Client: What is the target, and where does the binder sit?

Consultant: It is a GFA family protein from Rhodobacterales, possibly a single domain of it. The site combines aromatic side chains on strands with the surrounding loops. Whether a change helps or hurts binding is a computed prediction, as are the structures, and no measurement confirms either.

Client: I start from a 73-residue minibinder.

Target sequence: MAALTGHCDCGAVTITVPSPPEEINACPCDYCRRAGARWGYYKAGSALITGETATYRRAAKVADFHRCATCGIVTHWDGNGVTPHMGVNMTNFDQATLAGIPVVQDP

Starting binder: SSAYLKLSFDELREMVANIAAKQSSEDIAAQIDMLENGRPLLPRSFSPKNREFFIRELREALVRVEARERAQQ

Modelled complex:
Amino acid sequence: MAALTGHCDCGAVTITVPSPPEEINACPCDYCRRAGARWGYYKAGSALITGETATYRRAAKVADFHRCATCGIVTHWDGNGVTPHMGVNMTNFDQATLAGIPVVQDP
Amino acid sequence: SSAYLKLSFDELREMVANIAAKQSSEDIAAQIDMLENGRPLLPRSFSPKNREFFIRELREALVRVEARERAQQ
Repeated sequence: MAALTGHCDCGAVTITVPSPPEEINACPCDYCRRAGARWGYYKAGSALITGETATYRRAAKVADFHRCATCGIVTHWDGNGVTPHMGVNMTNFDQATLAGIPVVQDP
Repeated sequence: SSAYLKLSFDELREMVANIAAKQSSEDIAAQIDMLENGRPLLPRSFSPKNREFFIRELREALVRVEARERAQQ
């Protein structure tokens, strides 16, 4: 399928991914539950992010969770060169386009 | 879950090498503790076997980083 573009609530941050994810992970951990995040996973560096984000560092400094600096919507996480993967919060995308992609709750 | 990201042991070693280059022994020890006590953060993208291997590699890195820090005093 073709590349997808999503954005935060105010539009200041945009996210472009090369394809829809194969699954969407509704991670049950406390941070992700509170944030309402729905992760699509990608190789590090494969998503194009534009606009200003703020970060929250978790996972013993392995991961930074990004949110729009203006409206606060969680956009993605990355490993800052430590991990080969990143996560994109798929709630920022047209949900009709994501229909049919299974949502899983990763243990 | 099929959502597990497939990481090779070589990729895991590279992650550990990057961690050891960038983090203090205190930070590495905190990461091991979080992983062993069942806090499913980033490592939930790992298979159980990969998670076990990653923890083992971090413990070895911790020893090396501690020794390096002592030598720099």

My first mutant is L7N. The binder's loop residue L7 packs on target P84 and H85.

Consultant: Predicted binding is unchanged. N7 hydrogen-bonds to H85 instead, and the pose shifts, with contacts gained and lost elsewhere. These changes may cancel out. The starting design remains the current lead.

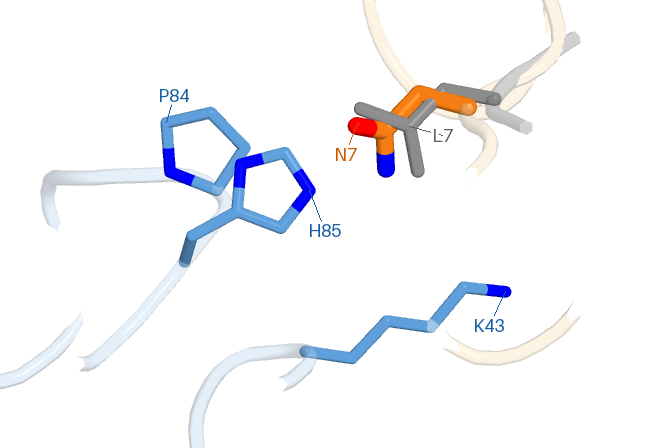
L7N near target K43, P84 and H85, with the old binder overlaid on the new pose; in close-ups the old side chain is gray, the new one orange and target residues blue. Here and below, any dashes link polar atoms that lie close in one sampled model; only those that persist from model to model count as bonds in the text.

Client: What about M15K with L41I? M15, in the first helix, lies against target T83 and P84, and loop residue L41 against A59.

Consultant: The pair is expected to reduce affinity, and no reliable pose emerges. A charge replacing methionine or a branched isoleucine could each disturb packing, but their effects cannot be separated.

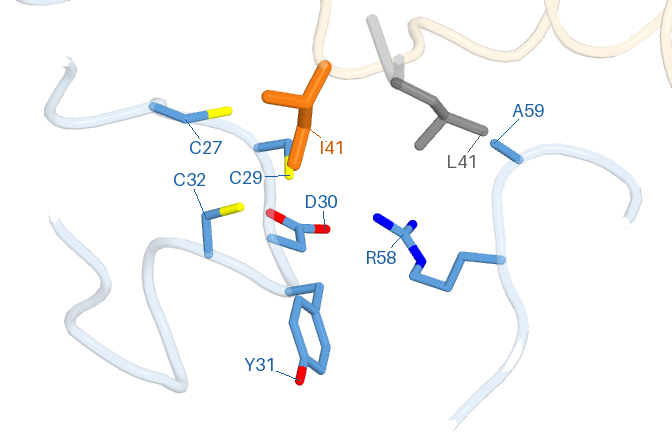
L41I overlaid on the earlier pose, near target C29, R58 and A59.

Client: And R44Q? This loop arginine rests on target D106.

Consultant: Predicted binding improves, so R44Q enters the current lead. Q44 packs on target Y41, while the neighboring binder P43 gains packing on W39 and a backbone hydrogen bond to Y41. Binder K22 also bonds to the G81 backbone. The shorter, neutral side chain probably lets the loop settle against the aromatics.

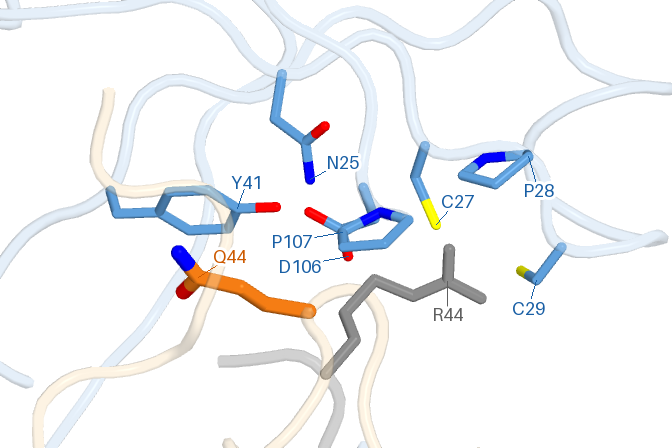
R44Q with target N25, Y41, D106 and P107.

Client: Now L5Y with K6N. In the binder's N-terminal loop, L5 packs on target H85 and K6 only grazes it.

Consultant: No change in affinity is expected, so the current lead stands. Y5 and binder Y4 pack on target Y41, and N6 has no stable partner. Contacts with P107, G81 and A60 disappear, perhaps offsetting the aromatic packing.

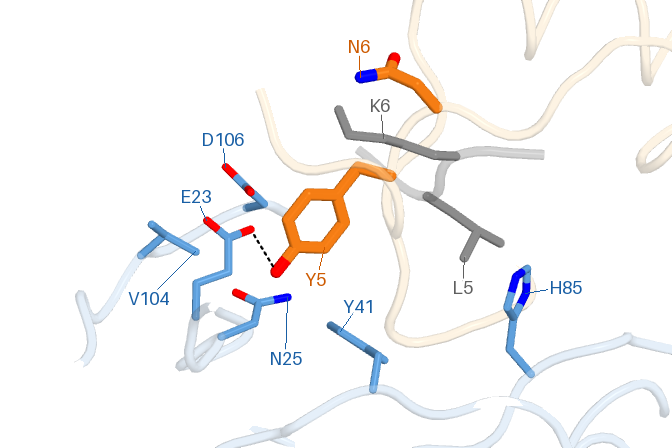
L5Y and K6N near target E23, Y41, H85 and D106.

Client: How about Y4L with S45G? Y4 lies on target P107, and loop residue S45 hydrogen-bonds to D106 through both side chain and backbone.

Consultant: Predicted binding stays level. L4 and binder L5 pack on target Y41, and G45 makes a backbone hydrogen bond with P107. Both loops seem able to swap partners without net benefit.

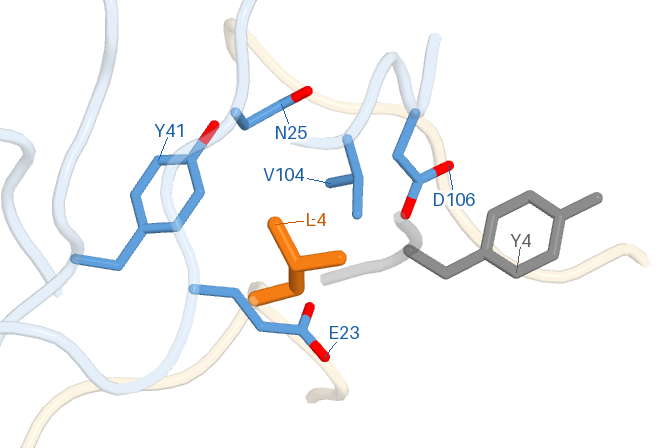
Y4L near target E23, Y41 and D106, with the old binder overlaid on the new pose.

Client: Consider D27Y with L41R. D27, in the second helix, forms a salt bridge with target K61, and L41 now sits on A60.

Consultant: Predicted binding is greatly reduced, with no dependable pose. Tyrosine cannot make that salt bridge, and arginine brings charge to a nonpolar contact. Either or both could be responsible.

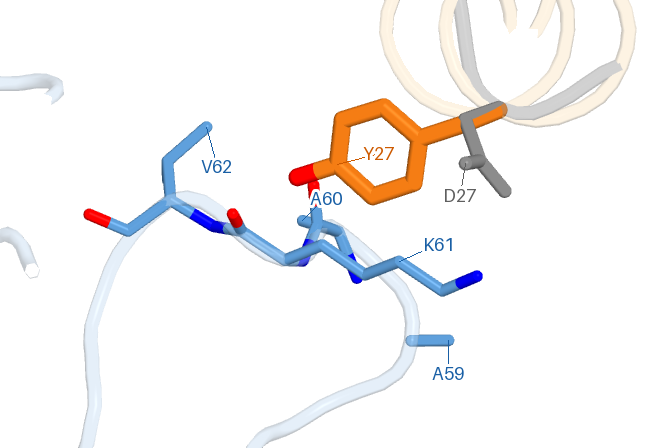
D27Y overlaid on the earlier pose, beside target A59, A60, K61 and V62.

Client: What if S2N accompanies L7N? S2, near the N-terminus, brushes target E23, and L7 packs on P84 and H85.

Consultant: Affinity is expected to stay about the same. N2 skims E22 and E23, N7 skims H85, and binder Y4 and L5 move onto target Y42 and Y41, respectively. Leucine again looks dispensable at position 7, though neither substitution is kept.

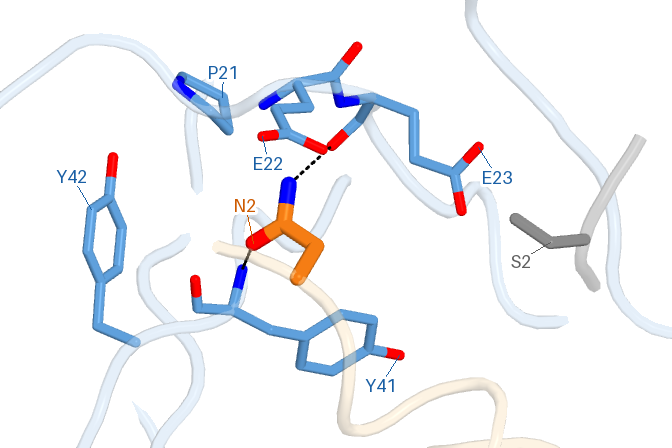
S2N near target E22, E23, Y41 and Y42, with the old binder overlaid on the new pose.

Client: Take M15S with I19V, both in the first helix. M15 contacts target V82 and T83, and I19 contacts V62 and V82.

Consultant: Together they are expected to reduce affinity, and the pose becomes uncertain. Both shorten the side chain, plausibly leaving the target's valines poorly covered, but neither can be singled out.

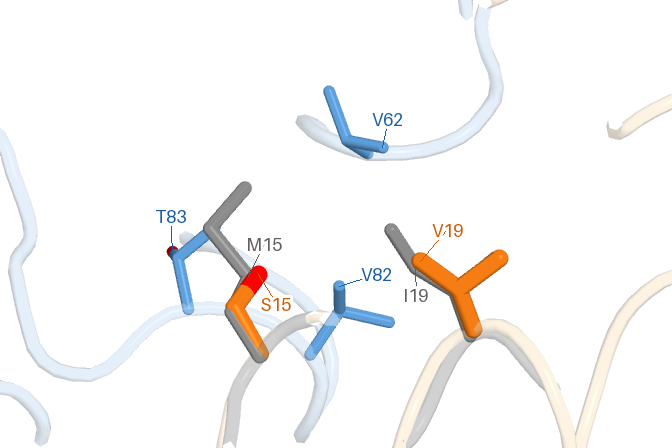
M15S and I19V overlaid on the earlier pose, with target V62, V82 and T83.

Client: And Q23K? Q23, in the loop after that helix, hydrogen-bonds to the backbone of target K61.

Consultant: A large drop in affinity is predicted, and the binder has no well-defined placement. Glutamine's amide can both donate and accept hydrogen bonds. Lysine only donates, and its charge may be unwelcome beside K61.

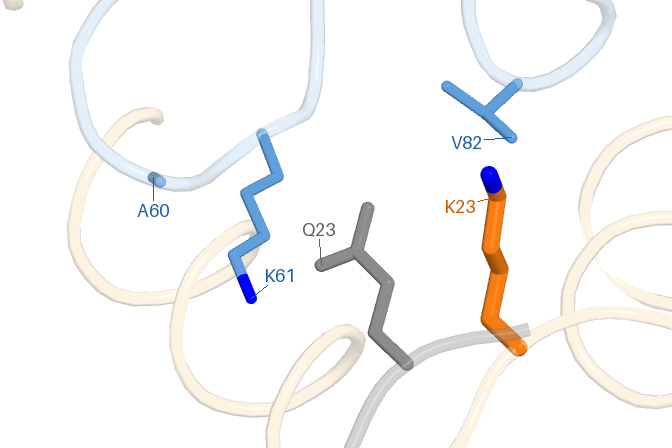
Q23K with target A60, K61 and V82.

Client: What of L7M with P43T? L7 touches target P84 and H85. Loop residue P43 packs on W39, F65 and W77, and its backbone bonds to Y41.

Consultant: Predicted binding is unchanged, as is the current lead. M7 keeps leucine's partners. T43 keeps proline's, reaches C27 and C32, and adds hydrogen bonds to N25, Y41 and W77, while binder I19 loses V62. The cost of burying a hydroxyl may offset those bonds.

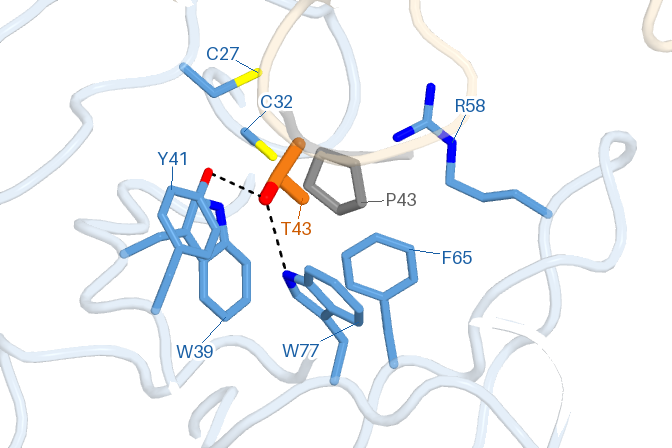
P43T among target C27, C32, W39, Y41, F65 and W77.

Client: What does L41E do alone? The leucine packs on target A60.

Consultant: It reduces predicted binding and leaves no trustworthy pose. A carboxylate probably sheds water here without enough in return, despite the nearby target R58.

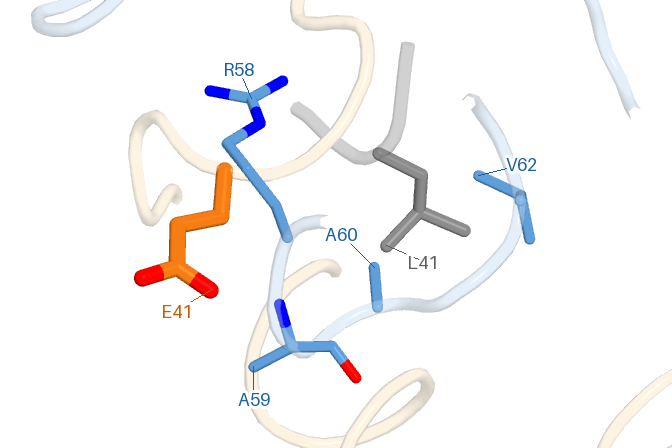
L41E overlaid on the earlier pose, near target R58, A59, A60 and V62.

Client: And Q31L? Q31, in the second helix, packs on target A60 and hydrogen-bonds to its backbone.

Consultant: The prediction shows no real change in affinity, so it is not kept. L31 retains the packing without the bond, while binder P40 gains a backbone bond to R58, and P43 reaches C27 and C32. The glutamine's bond appears replaceable.

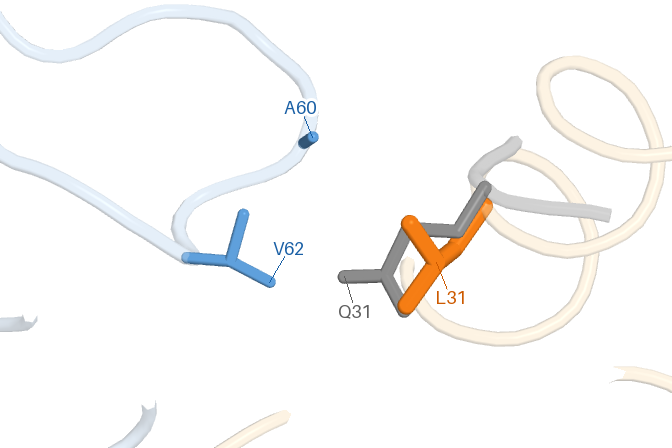
Q31L with target A60 and V62.

Client: How does L41K fare, again replacing the leucine on target A60?

Consultant: Predicted binding falls sharply, and no pose can be assigned with confidence. Since both charges do poorly, the position probably needs nonpolar character. Repulsion from target R58 might explain why lysine does worse than glutamate.

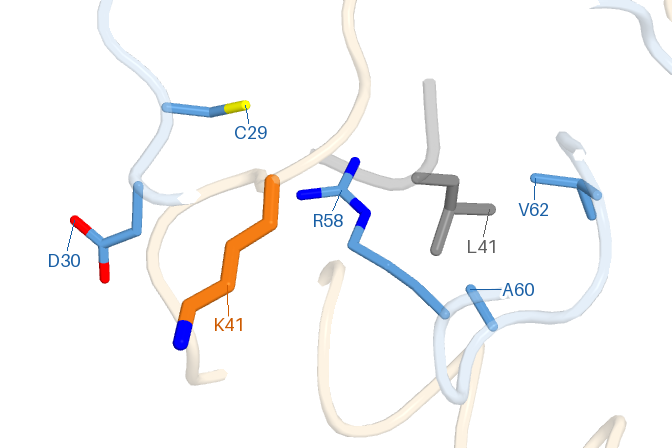
L41K overlaid on the earlier pose, near target D30, R58, A60 and V62.

Client: Now Y4R with K6R. Y4 rests on target P107, and K6 scarcely reaches H85.

Consultant: This mutant is expected to enhance affinity and becomes the current lead. R6 forms a salt bridge with target D106, while R4 only brushes Y41 and H85. Binder S2 packs on Y42, and A3 pairs its backbone with Y41, though L5 leaves H85 and S45 loses its backbone bond to D106. The salt bridge is a plausible contributor, but the credit belongs to the pair.

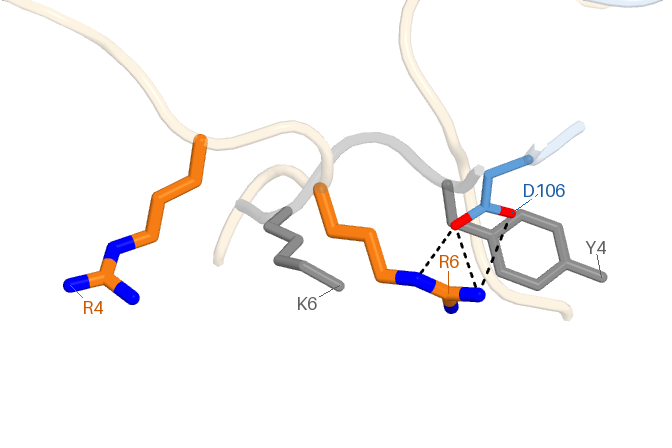
Y4R and K6R with target D106, with the old binder overlaid on the new pose.

Client: What about S1T with L41A? The backbone of S1 bonds to that of target K43, and L41 now only lightly touches R58, A60, V62 and A63.

Consultant: The pair is expected to reduce affinity greatly, and the pose is unresolved. Threonine could keep a backbone bond, so I suspect the lost leucine bulk, although its light contacts hardly explain so large a drop and neither substitution is isolated.

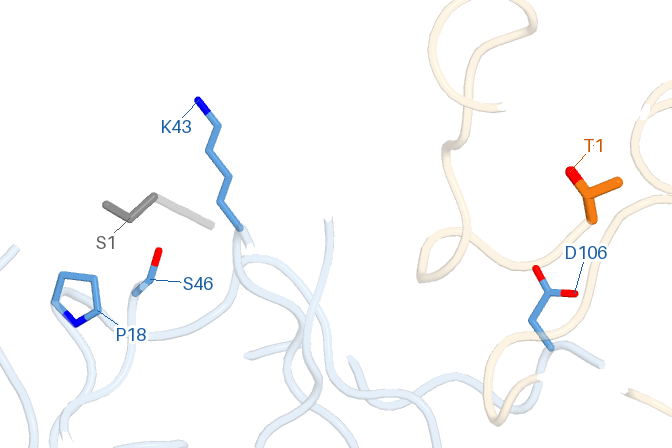
S1T overlaid on the earlier pose, near target P18, K43, S46 and D106.

Client: And Q44Y? Q44 now packs on target Y41 and H85 and hydrogen-bonds to H85.

Consultant: Predicted binding is reduced. Y44 packs on Y41 and W77 but gives up H85, and binder S2 and A3 lose their contacts with Y42 and Y41. With arginine also less favorable, this spot seems to prefer a moderately sized, neutral polar side chain.

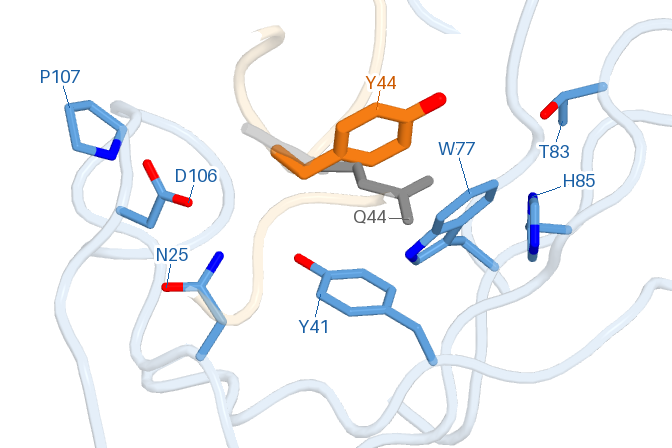
Q44Y with target Y41, W77, T83 and H85.

Client: What happens with S45P? The serine packs on target D106 and hydrogen-bonds to it.

Consultant: An increase in affinity is predicted, and the current lead takes it on. P45 loses the bond but packs on both Y41 and D106. Binder R4 gains E23 and L5 gains Y42 and H85, as S2 and A3 lose contacts. Proline may stiffen the loop while covering the tyrosine ring, neither of which the earlier glycine could offer.

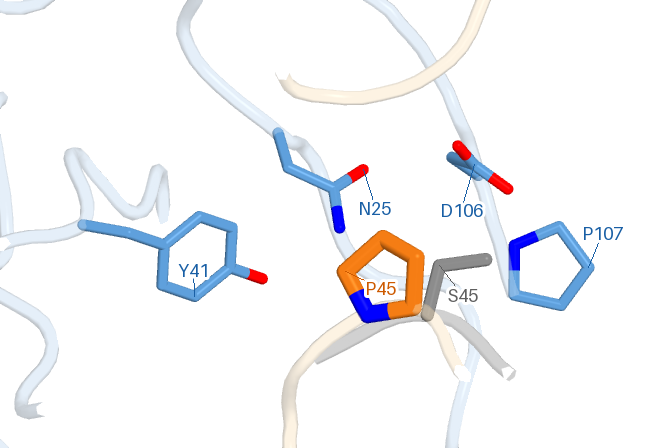
S45P with target N25, Y41, D106 and P107.

Client: How about K22H? K22, in the first helix, hydrogen-bonds to the backbone of target G81.

Consultant: It is expected to reduce affinity severely. H22 makes no lasting contact, probably because it lacks lysine's reach. Binder N18 picks up the G81 backbone, but E11 loses its salt bridge with K43 and its contacts with H85, suggesting that the disturbance spreads along the helix.

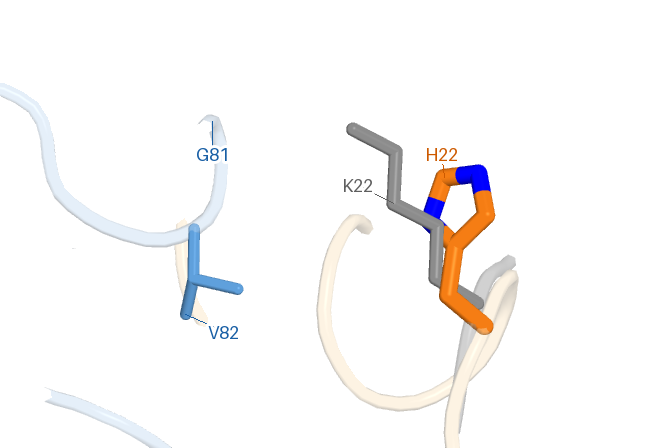
K22H with target G81 and V82.

Client: And S1G with L42R? S1 now has no consistent target contact, while loop residue L42 packs on V62, W77 and T83.

Consultant: Predicted binding is much reduced, with no credible pose. Arginine in that largely hydrophobic patch is the likelier cause, though the two substitutions come together.

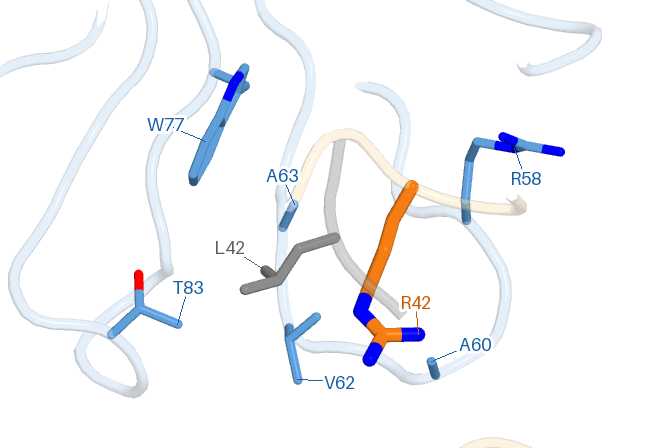
L42R with target R58, V62, W77 and T83.

Client: Which design comes out best overall?

Consultant: The one carrying Y4R, K6R, R44Q and S45P. Its predicted binding is far better than the starting design's, and its interface is modelled with confidence.

Its sequence is: SSARLRLSFDELREMVANIAAKQSSEDIAAQIDMLENGRPLLPQPFSPKNREFFIRELREALVRVEARERAQQ

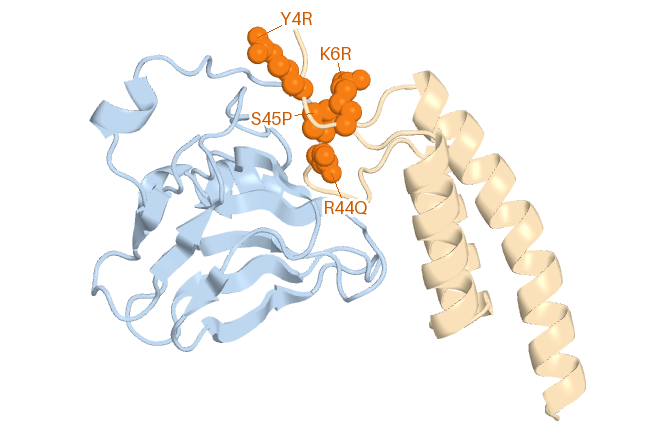
The whole final complex, with the target pale blue, the binder pale orange and side chains that differ from the start as orange spheres.

Client: So what does this target want from a binder?

Consultant: The predictions favor a nonpolar center. Binder L41 lies on target A60, L42 on V62, W77 and T83, and P43 on F65 and W77, while M15 and I19 cover V62 and the stretch from V82 to P84. Beside these, they favor glutamine at 44, bonded to target H85, and proline at 45, against Y41.

Around that center, they favor keeping binder K22 and Q23 for their bonds to the G81 and K61 backbones. D27 pairs with target K61 and E11 with K43, though neither is tested alone. Arginines at 4 and 6 are favored as a pair, and in the best model R4 forms salt bridges with target E22 and E23, and R6 with D106. Binder positions 7, 31 and 43 appear to tolerate some change.

The predictions argue against either charge at 41, histidine at 22, lysine at 23, and arginine or tyrosine at 44. Less certainly, because the evidence comes from paired substitutions, they disfavor charge at 15 or 42, losing the aspartate at 27, and shortening the nonpolar side chains at 15, 19 or 41.